# Reading a Nanobody Interface, One Edit at a Time

The target is a phytocyanin domain-containing protein from the orchid *Dendrobium*; the sequence shown may be one domain of it.

Target sequence: MAQQRLWVALLVILLLKSKPTESNHYVVGDNEGWTYGVSSWPKGKVFYHNNVLVCMYEAVFNYQAGFHNVVRVNRHEYETCQPNPNSKTYDSGHDELRLKRGMNYFICSVPGHCHDGGMNISINAL

Starting nanobody: QVQLVESGGGLVQAEGSLRLSCLVSGDTFDLAALGWYRQAPGKQREFVARIIWNGSTDYADSVRGRFTISKDNSKKTLYLQMGSLQPEDTAVYYCRLLGRGDYWGQGTQVTVSS

Structure prediction before any mutation:
């Protein structure tokens, strides 16, 4: 009786407060996707970090597979366009990467694409 | 084995026009960022114009409104139509392809006489 009322109360609380976990995708570069000149795309936008208990926030990178890649990098690697050789490289053509709280840096490591192609973004996720 | 072969350079009088061509082989021309750069004597190489896969273009302020970049995917050829040429446009013009790698042409001389 007491345990059943506790479960019913928990279910009612979950139903009253349960909304589908909102899945928010920040499509990098909007309709043009992850491509040359995307570095200014984050300017003036507000980003939130991924919290699976509250809301899922991911950056989405759309591009031709085999032509670009996505590498999560640190600030120094971002500023120099030189990723750590051991960094995980995403190259599927559609990559969804969780945003961590604070600064998130992403580049394309194909030669010339970051430095001269403008394929680097920095995202401050709140 | 990416090759970029430039042509169309030469001597032209001020206010004249010239069309540069760059034939590309050995990479995915359609998806690349394609561009023109130039280097005048004693100066650093500078950006002139760029066109990307979806047809979007960008120009240096010094040439905007006078130069037009275009491409023909079927011929794998990049173009630069140069109008209202001035002596300060005198330079070696380089074709560049940012594709699966970063490639440059040999350069073609453009000389604008007053």
């Amino acid at each position: 009786m007491a345990q059943q009322r506790l479960w019913v109360a928990l279910l009612v609380i979950l139903l009253l407060k349960s909304k589908p976990t909102e899945s928010n995708h920040y499509v990098v570069g909007d309709n043009e996707g992850w491509t040359y000149g995307v570095s200014s795309w984050p300017k003036g936008k507000v980003f939130y970090h991924n919290n699976v208990l509250v809301c899922m926030y991911e950056a989405v990178f759309n591009y031709q597979a085999g032509f670009h890649n996505v590498v999560r990098v640190n600030r120094h690697e971002y500023e120099t366009c030189q990723p750590n050789p051991n960094s995980k490289t995403y190259d599927s053509g559609h990559d969804e990467l969780r945003l961590k709280r604070g600064m998130n840096y992403f580049i394309c490591s194909v030669p010339g694409h970051c430095h001269d192609g403008g394929m680097n973004i920095s995202i401050n996720a709140l | 084995q990416v090759q970029l072969v430039e042509s169309g350079g030469g001597l032209v009088q001020a206010e004249g026009s010239l069309r540069l061509s760059c034939l590309v082989s050995g990479d995915t021309f359609d998806l690349a960022a394609l561009g023109w750069y130039r280097q005048a004597p004693g100066k650093q190489r500078e950006f002139v114009a760029r066109i990307i896969w979806n047809g979007s273009t960008d120009y240096a302020d010094s040439v905007r409104g006078r130069f037009t970049i275009s491409k023909d995917n079927s011929k794998k050829t990049l173009y630069l139509q140069m109008g209202s040429l001035q002596p300060e446009d005198t330079a070696v013009y380089y074709c560049r392809l940012l594709g699966r790698g970063d490639y440059w042409g040999q350069g073609t001389q453009v000389t604008v006489s007053s």

Nothing here has been tested at the bench: the structures and the effects on binding all come from computer models.

## CDR2, facing E32 and D116

Any binding penalty from S56R?

None; the model predicts a bonus, and a plain one. Position 56 (counting sequentially along the chain) lies in CDR2, the nanobody's second binding loop. In the starting design, our first reference, S56 makes no lasting contact with the target. R56 forms a salt bridge with the target's E32, and its side chain also H-bonds to the backbone of Y36. Elsewhere, the binder's L98 loses its contact with Y36 and R100 loses an H-bond to the backbone of G66. The likely reason for the gain is charge: a positive arginine suits an acidic neighbour. R56 is carried forward into the new reference.

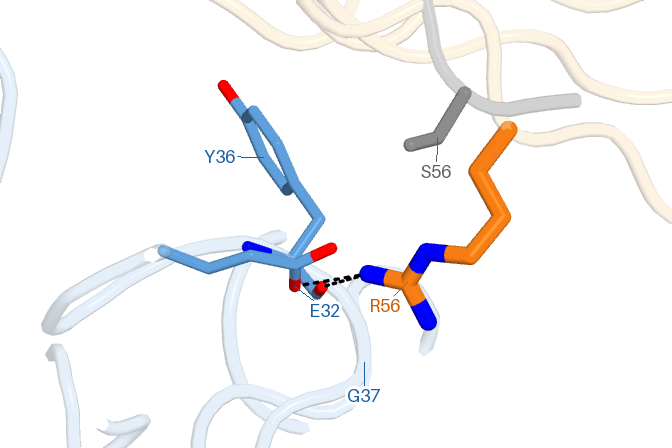
Close-up of S56R, with the old side chain in gray, the new one in orange and the target's E32, Y36 and G37 in blue. In every panel, a dashed line is a polar contact in that particular model; the description keeps to bonds found in a majority of the models.

Real talk: is R50Y bad news for binding?

Yes, binding is predicted to suffer, and heavily. R50 is also in CDR2, and in the reference its side chain H-bonds to the backbone of the target's D116. The edit swaps a long, charged side chain for an aromatic one. The model gives no dependable placement for this mutant, so the contacts of Y50 can't be read and the size of the loss stays unexplained. The reference keeps R50.

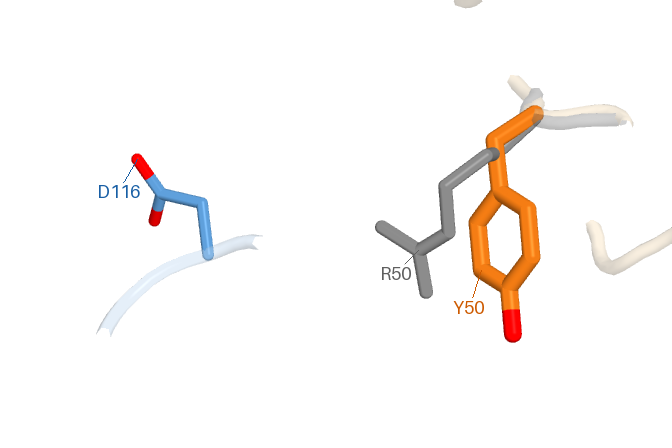
Close-up of R50Y, laid onto the earlier design's pose, with the target's D116.

## CDR1, facing Y36

Is binding impaired by T28E and A33L together?

Not at all; it is predicted to be plainly enhanced. Both positions are in CDR1, the first binding loop. Residue 28 only grazes the target's F67, as threonine and as glutamate alike. Residue 33 rests against Y36 before and after, while the binder's L98 shifts its contact from D116 to H113. Leucine is larger and greasier than alanine, so it probably offers Y36 a better apolar surface. Still, the edits arrive as a pair, and the share owed to E28 is unknown. Both join the reference.

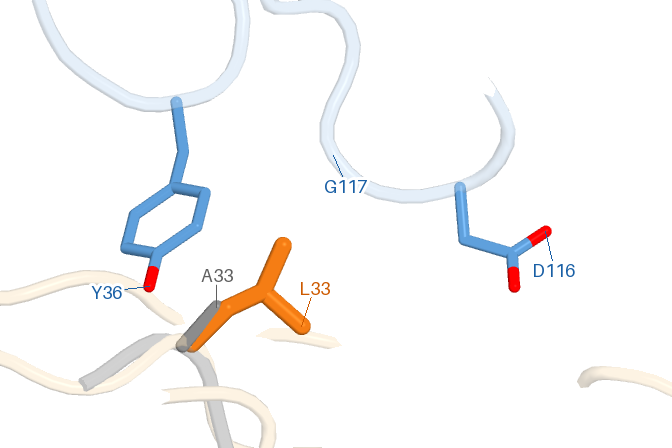
Close-up of A33L, with the target's Y36, D116 and G117.

How would you characterise the impact of L33N on the bound state?

The bound state is predicted to be destabilised, by a plain margin. L33 lies against the target's Y36, and N33 still does, so the list of contacts hardly changes. What changes is the character of the side chain: asparagine is polar where leucine is apolar, which probably makes it a poorer partner for the tyrosine's ring. L33 stays in the reference.

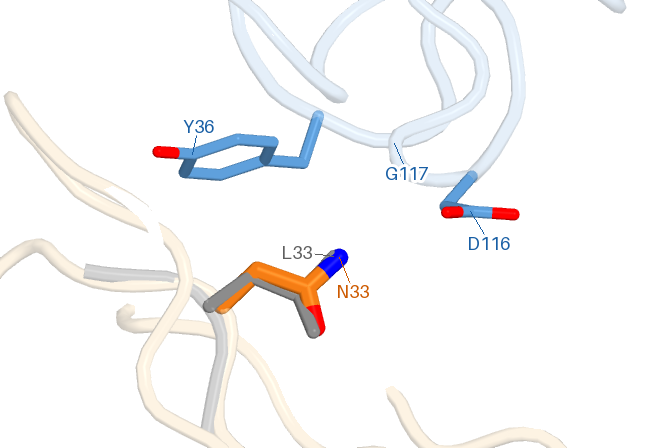
Close-up of L33N, with the target's Y36, D116 and G117.

Could L33A with R56G weaken the interaction with the target?

Yes, and the predicted weakening is large. In CDR1, A33 still meets Y36, though with a smaller side chain. In CDR2, G56 has no side chain to offer, so the salt bridge with E32 and the H-bond to the backbone of Y36 both vanish. Losing that charge pairing probably matters, but this mutant can't divide the blame between the two edits. The reference is unchanged.

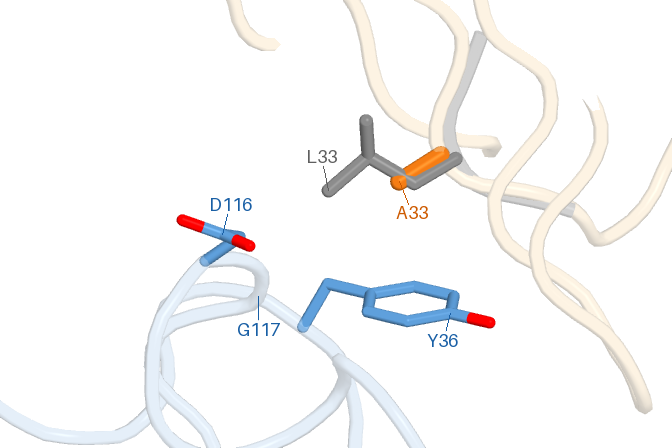
Close-up of L33A, with the target's Y36, D116 and G117.

## CDR3, from F67 across to D116

Any binding penalty from R100D?

Yes, a large one is predicted. R100 sits in CDR3, the third binding loop, where it lies against the target's F67 and its side chain H-bonds to the backbone of G66. D100 merely skims G66, F67 and V110. Aspartate is much shorter than arginine, so it probably can't make the same reach. R100 remains in the reference.

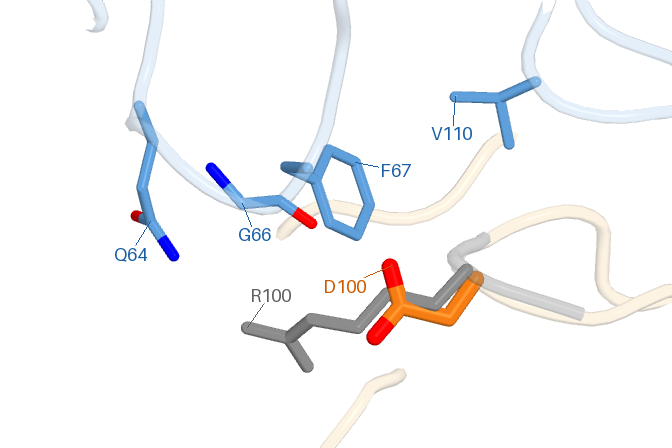
Close-up of R100D, with the target's Q64, G66, F67 and V110.

Real talk: are L33V and L98F, made together, bad news for binding?

Yes, binding is predicted to drop sharply. In the reference, L33 touches Y36, while L98 in CDR3 touches G112 and H113 and makes a backbone H-bond to Y36. The model can't place this mutant reliably, so its new contacts are unknown. Both replacements are apolar, which suggests that greasiness alone isn't enough and that side-chain size counts too. Which edit does the harm is open, and both leucines stay.

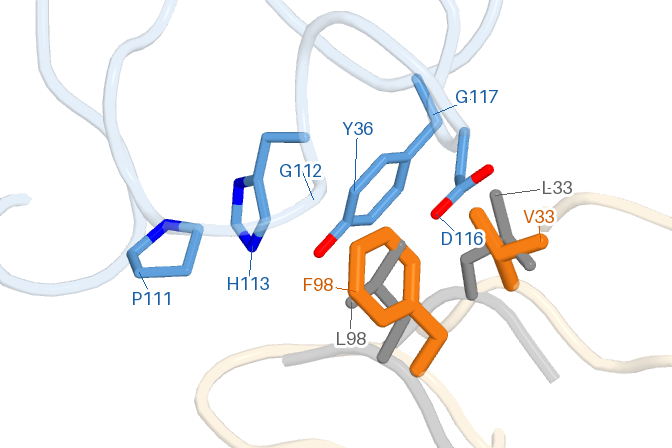
Close-up of L98F and L33V, with the target's Y36, P111, G112, H113, D116 and G117.

Is binding impaired by G99F?

Yes, severely impaired, according to the prediction. G99, next along CDR3, has no side chain; it contributes a backbone H-bond to the target's H113. Phenylalanine puts a bulky ring there, and no trustworthy pose results. Crowding is the likely trouble, though without a pose it can't be seen directly. The reference holds on to G99.

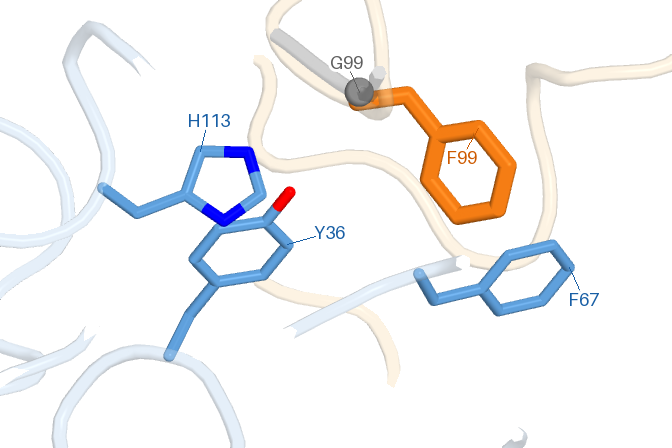
Close-up of G99F, with the target's Y36, F67 and H113.

How would you characterise the impact of L98S plus G99Y on the bound state?

The bound state is predicted to be strongly destabilised. The reference has L98 against G112 and H113, with backbone H-bonds from L98 to Y36 and from G99 to H113. The mutant trades an apolar side chain for a small polar one, and bare glycine for a large ring. Again the model settles on no clear pose. Bulk at 99 is a likely contributor, but the pair can't be untangled. Neither edit is kept.

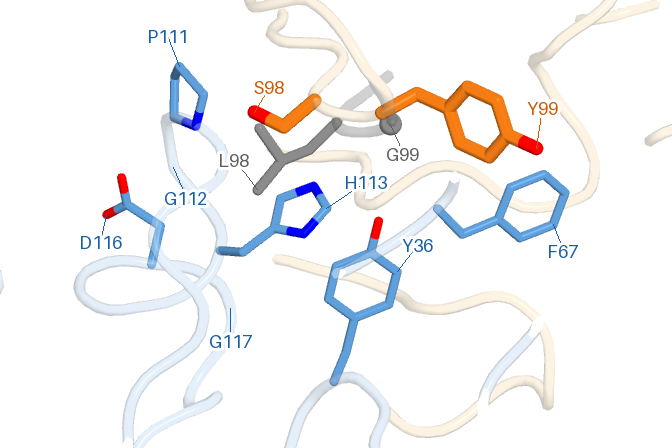
Close-up of L98S and G99Y, with the target's Y36, F67, P111, G112, H113, D116 and G117.

Could L33P and R100K, introduced together, weaken the interaction with the target?

Yes, the model expects them to weaken it greatly. L33 covers Y36 in the reference, and R100 reaches F67 and the backbone of G66. Lysine keeps the positive charge at 100, so charge alone evidently doesn't rescue this mutant. With no reliable pose, it's unclear whether the lysine, the proline or both are at fault. The reference carries on with L33 and R100.

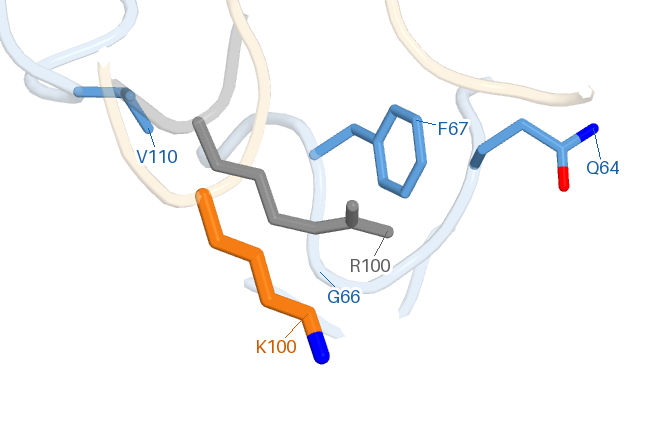
Close-up of R100K, with the target's Q64, G66, F67 and V110.

Any binding penalty from R96I?

Yes, a plain penalty is predicted. R96, at the start of CDR3, touches the target's D116 and forms a salt bridge with it. I96 makes no lasting contact. There is some compensation: the binder's Y37 gains an H-bond to D116, and L98 moves from H113 to D116. It doesn't suffice, probably because isoleucine has no charge to pair with the acid. R96 stays.

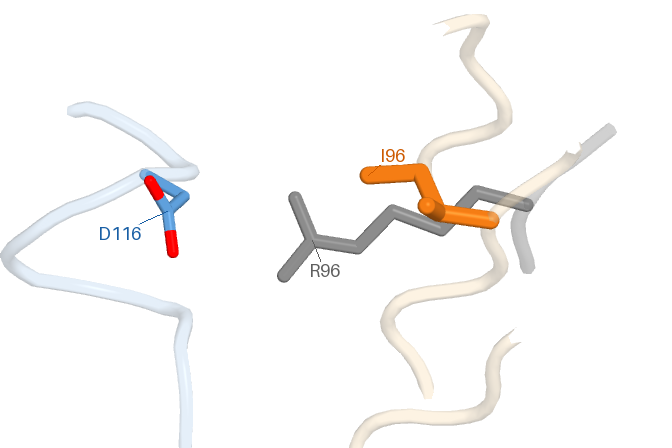
Close-up of R96I, with the target's D116.

## T35, and the tip of CDR3

Real talk: is W53Y bad news for binding?

Yes, binding is predicted to be plainly worse. W53, in CDR2, lies against the target's E32 and H-bonds to T35. Y53 roughly swaps these roles, touching T35 and using its side chain to H-bond to the backbone of E32. Both are aromatic and both find partners, so the loss may come from tyrosine's smaller surface. The reference keeps W53.

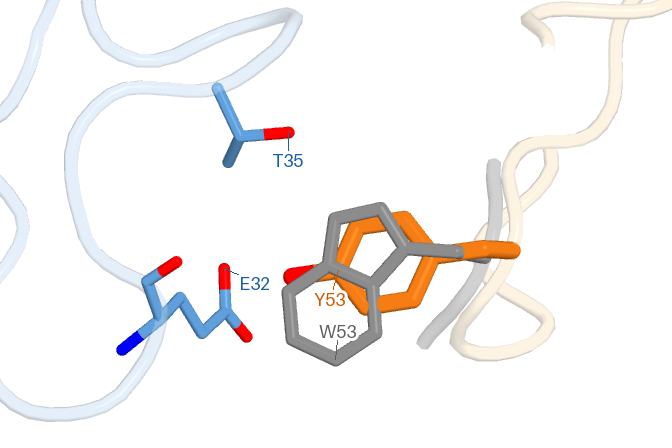
Close-up of W53Y, with the target's E32 and T35.

Is binding impaired by G99P?

Yes, and the predicted loss is large. This is surprising on contacts alone: P99 keeps the backbone H-bond to H113 that G99 makes, and adds contact with F67. The contacts therefore don't explain the result. One possibility is that proline, which is rigid, disfavours the loop shape that flexible glycine permits. G99 stays put.

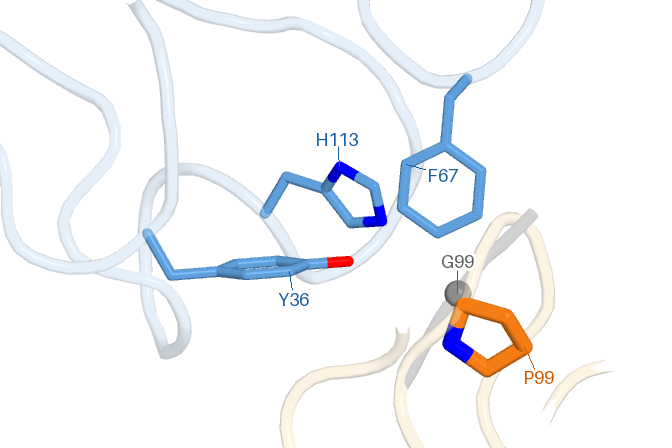
Close-up of G99P, with the target's Y36, F67 and H113.

How would you characterise the impact of L98N on the bound state?

The bound state is predicted to be essentially unaltered. N98 keeps the backbone H-bond to Y36 and the contact with G112. It gives up H113, but its side chain gains an H-bond to the backbone of P111. Nearby, R96 loses its close packing with D116. The new polar contact probably offsets the lost apolar one. With no gain to bank, the reference retains L98.

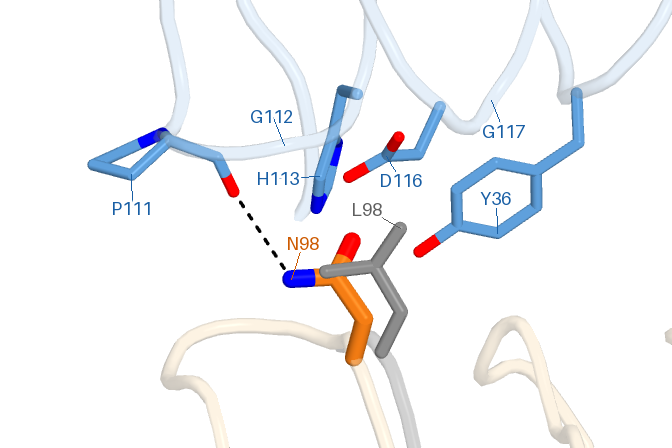
Close-up of L98N, with the target's Y36, P111, G112, H113, D116 and G117.

## CDR1 and CDR2 side by side

Could L31F and W53Y together weaken the interaction with the target?

Yes, by a large predicted margin. In CDR1, L31 touches the target's Q64 and F67; F31 keeps only F67. In CDR2, Y53 now finds no lasting contact, whereas W53 meets both E32 and T35. W53Y alone is predicted to cost less than this pair, so the added L31F probably doesn't help, though it isn't tested by itself. Both original residues remain.

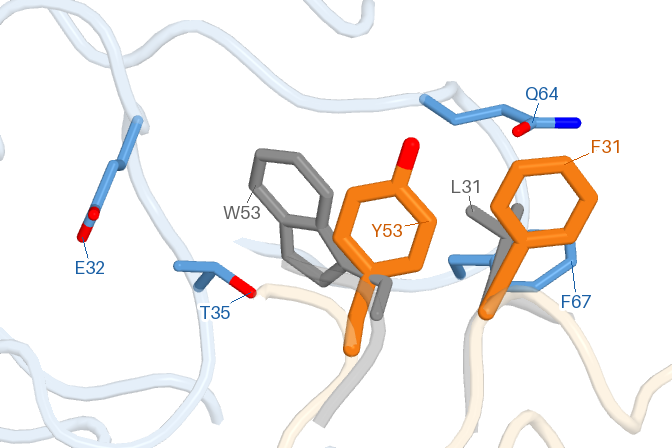
Close-up of L31F and W53Y, with the target's E32, T35, Q64 and F67.

Any binding penalty from A32Y combined with I52W?

Yes, a plain one is predicted. Y32 settles against F67, which A32 hardly reaches, and W52 stays on Y36 as I52 does. The binder's E28 also gains an H-bond to Q64 and contact with F67, and W53 gains contact with T35. Against that, three H-bonds disappear: R50 to the backbone of D116, W53 to T35 and N54 to E32. The lost polar contacts at T35 and E32 may outweigh the extra aromatic surface. The reference takes neither edit.

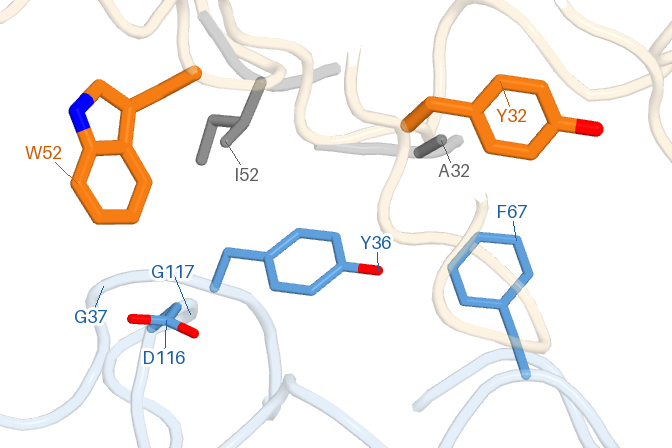
Close-up of I52W and A32Y, with the target's Y36, G37, F67, D116 and G117.

Real talk: are I52L and L98H, as a pair, bad news for binding?

Yes, binding is predicted to fall steeply. I52 lies on Y36 in the reference, and L98 touches G112 and H113 while its backbone H-bonds to Y36. No dependable pose emerges for the mutant. Since N98 is tolerated, polarity at 98 can't be the whole story; the cause may be histidine's ring, the reshaped side chain at 52, or both. I52 and L98 stay.

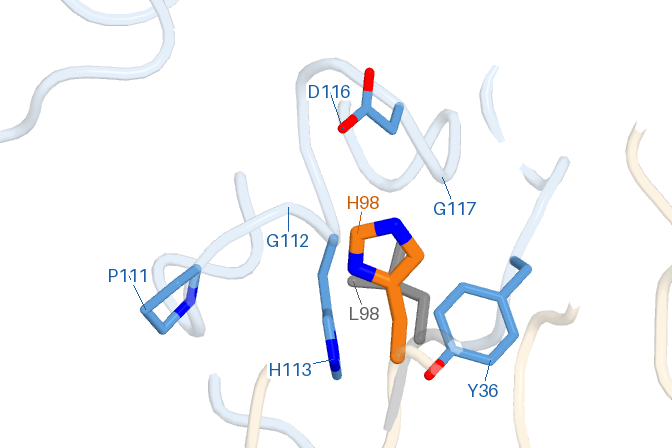
Close-up of L98H, with the target's Y36, P111, G112, H113, D116 and G117.

Is binding impaired by A32M?

Yes, the model predicts strong impairment. A32 only brushes Y36 and F67. M32 makes fuller contact with F67, and W53 gains contact with T35, so the visible changes look favourable and don't explain the loss. A larger side chain may disturb the fit of CDR1 in ways the contacts don't show. A32 is retained.

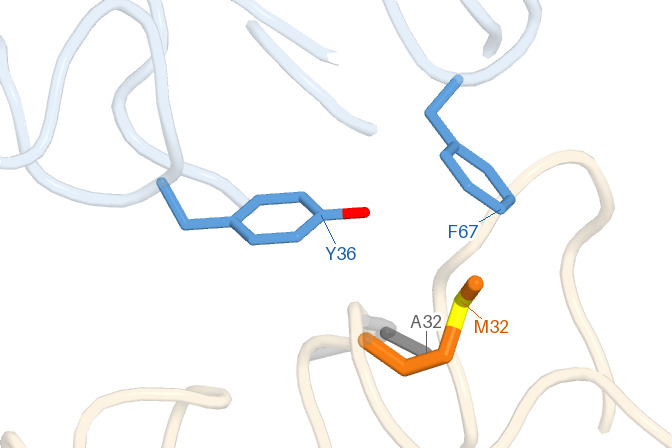
Close-up of A32M, with the target's Y36 and F67.

How would you characterise the impact of R50Y on the bound state, now that the reference carries E28 and L33?

The bound state is predicted to be plainly stabilised, the reverse of this edit's earlier result. Y50 barely meets the target's G37 and gives up R50's H-bond to the backbone of D116. Meanwhile R56 adds closer contact with E32 to its salt bridge, which may help. The reversal suggests that position 50 depends on its surroundings, though whether E28, L33 or both matter is unknown. Y50 enters the reference.

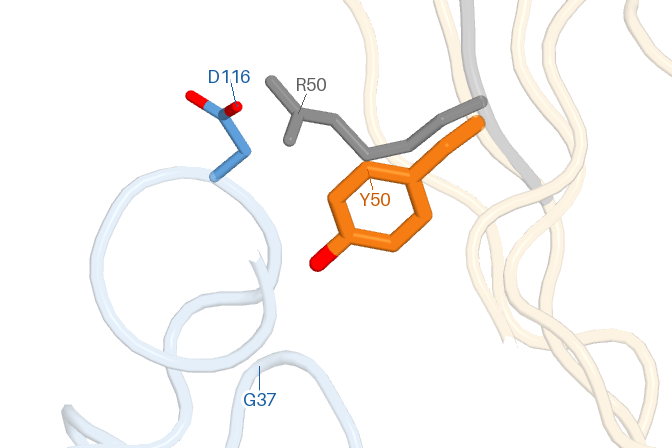
Close-up of R50Y, with the target's G37 and D116.

## The whole interface

The best design overall carries T28E, A33L, R50Y and S56R, and is predicted to bind far better than the starting nanobody.

Final nanobody: QVQLVESGGGLVQAEGSLRLSCLVSGDEFDLALLGWYRQAPGKQREFVAYIIWNGRTDYADSVRGRFTISKDNSKKTLYLQMGSLQPEDTAVYYCRLLGRGDYWGQGTQVTVSS

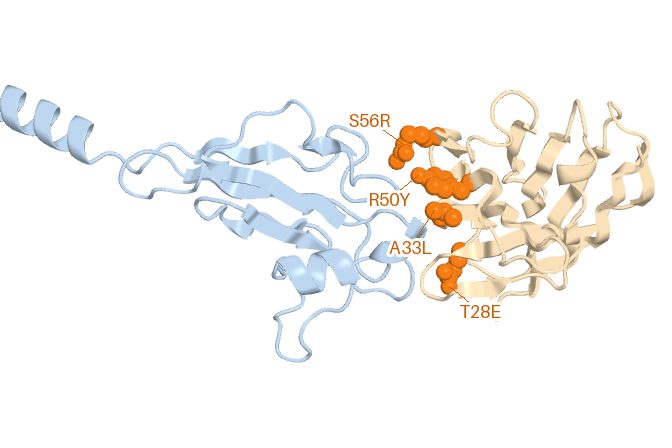
The whole final complex, target pale blue and binder pale orange, with the side chains that differ from the start as orange spheres.

## What this target wants from a binder

The predictions favor positive charge opposite the target's two acids. Arginine at 56 pairs with E32, and arginine at 96 pairs with D116; removing the charge at 96 costs binding, and R56G appears only in a mutant that loses heavily.

Around Y36, they favor an apolar side chain of the right size. Leucine at 33 is preferred to asparagine, while alanine, valine and proline fail only in company with other edits. Isoleucine at 52 also covers Y36, but its replacements are likewise tested only in pairs. At 53, tryptophan serves E32 and T35 better than tyrosine does.

In CDR3, the predictions favor glycine at 99: phenylalanine and proline each cost a great deal there. Arginine at 100 suits F67 and G66, and aspartate is a poor substitute; lysine isn't tested alone. Position 98 accepts leucine or asparagine about equally.

Near F67, it looks wise to keep 32 small, since methionine there is costly even though it adds contact. Leucine at 31 is a reasonable choice, but the evidence is thinner. Position 50 calls for the most caution: tyrosine hurts in one background and helps in another, so it deserves a fresh look whenever its neighbours change. And E28 is never separated from L33, so its own value remains open.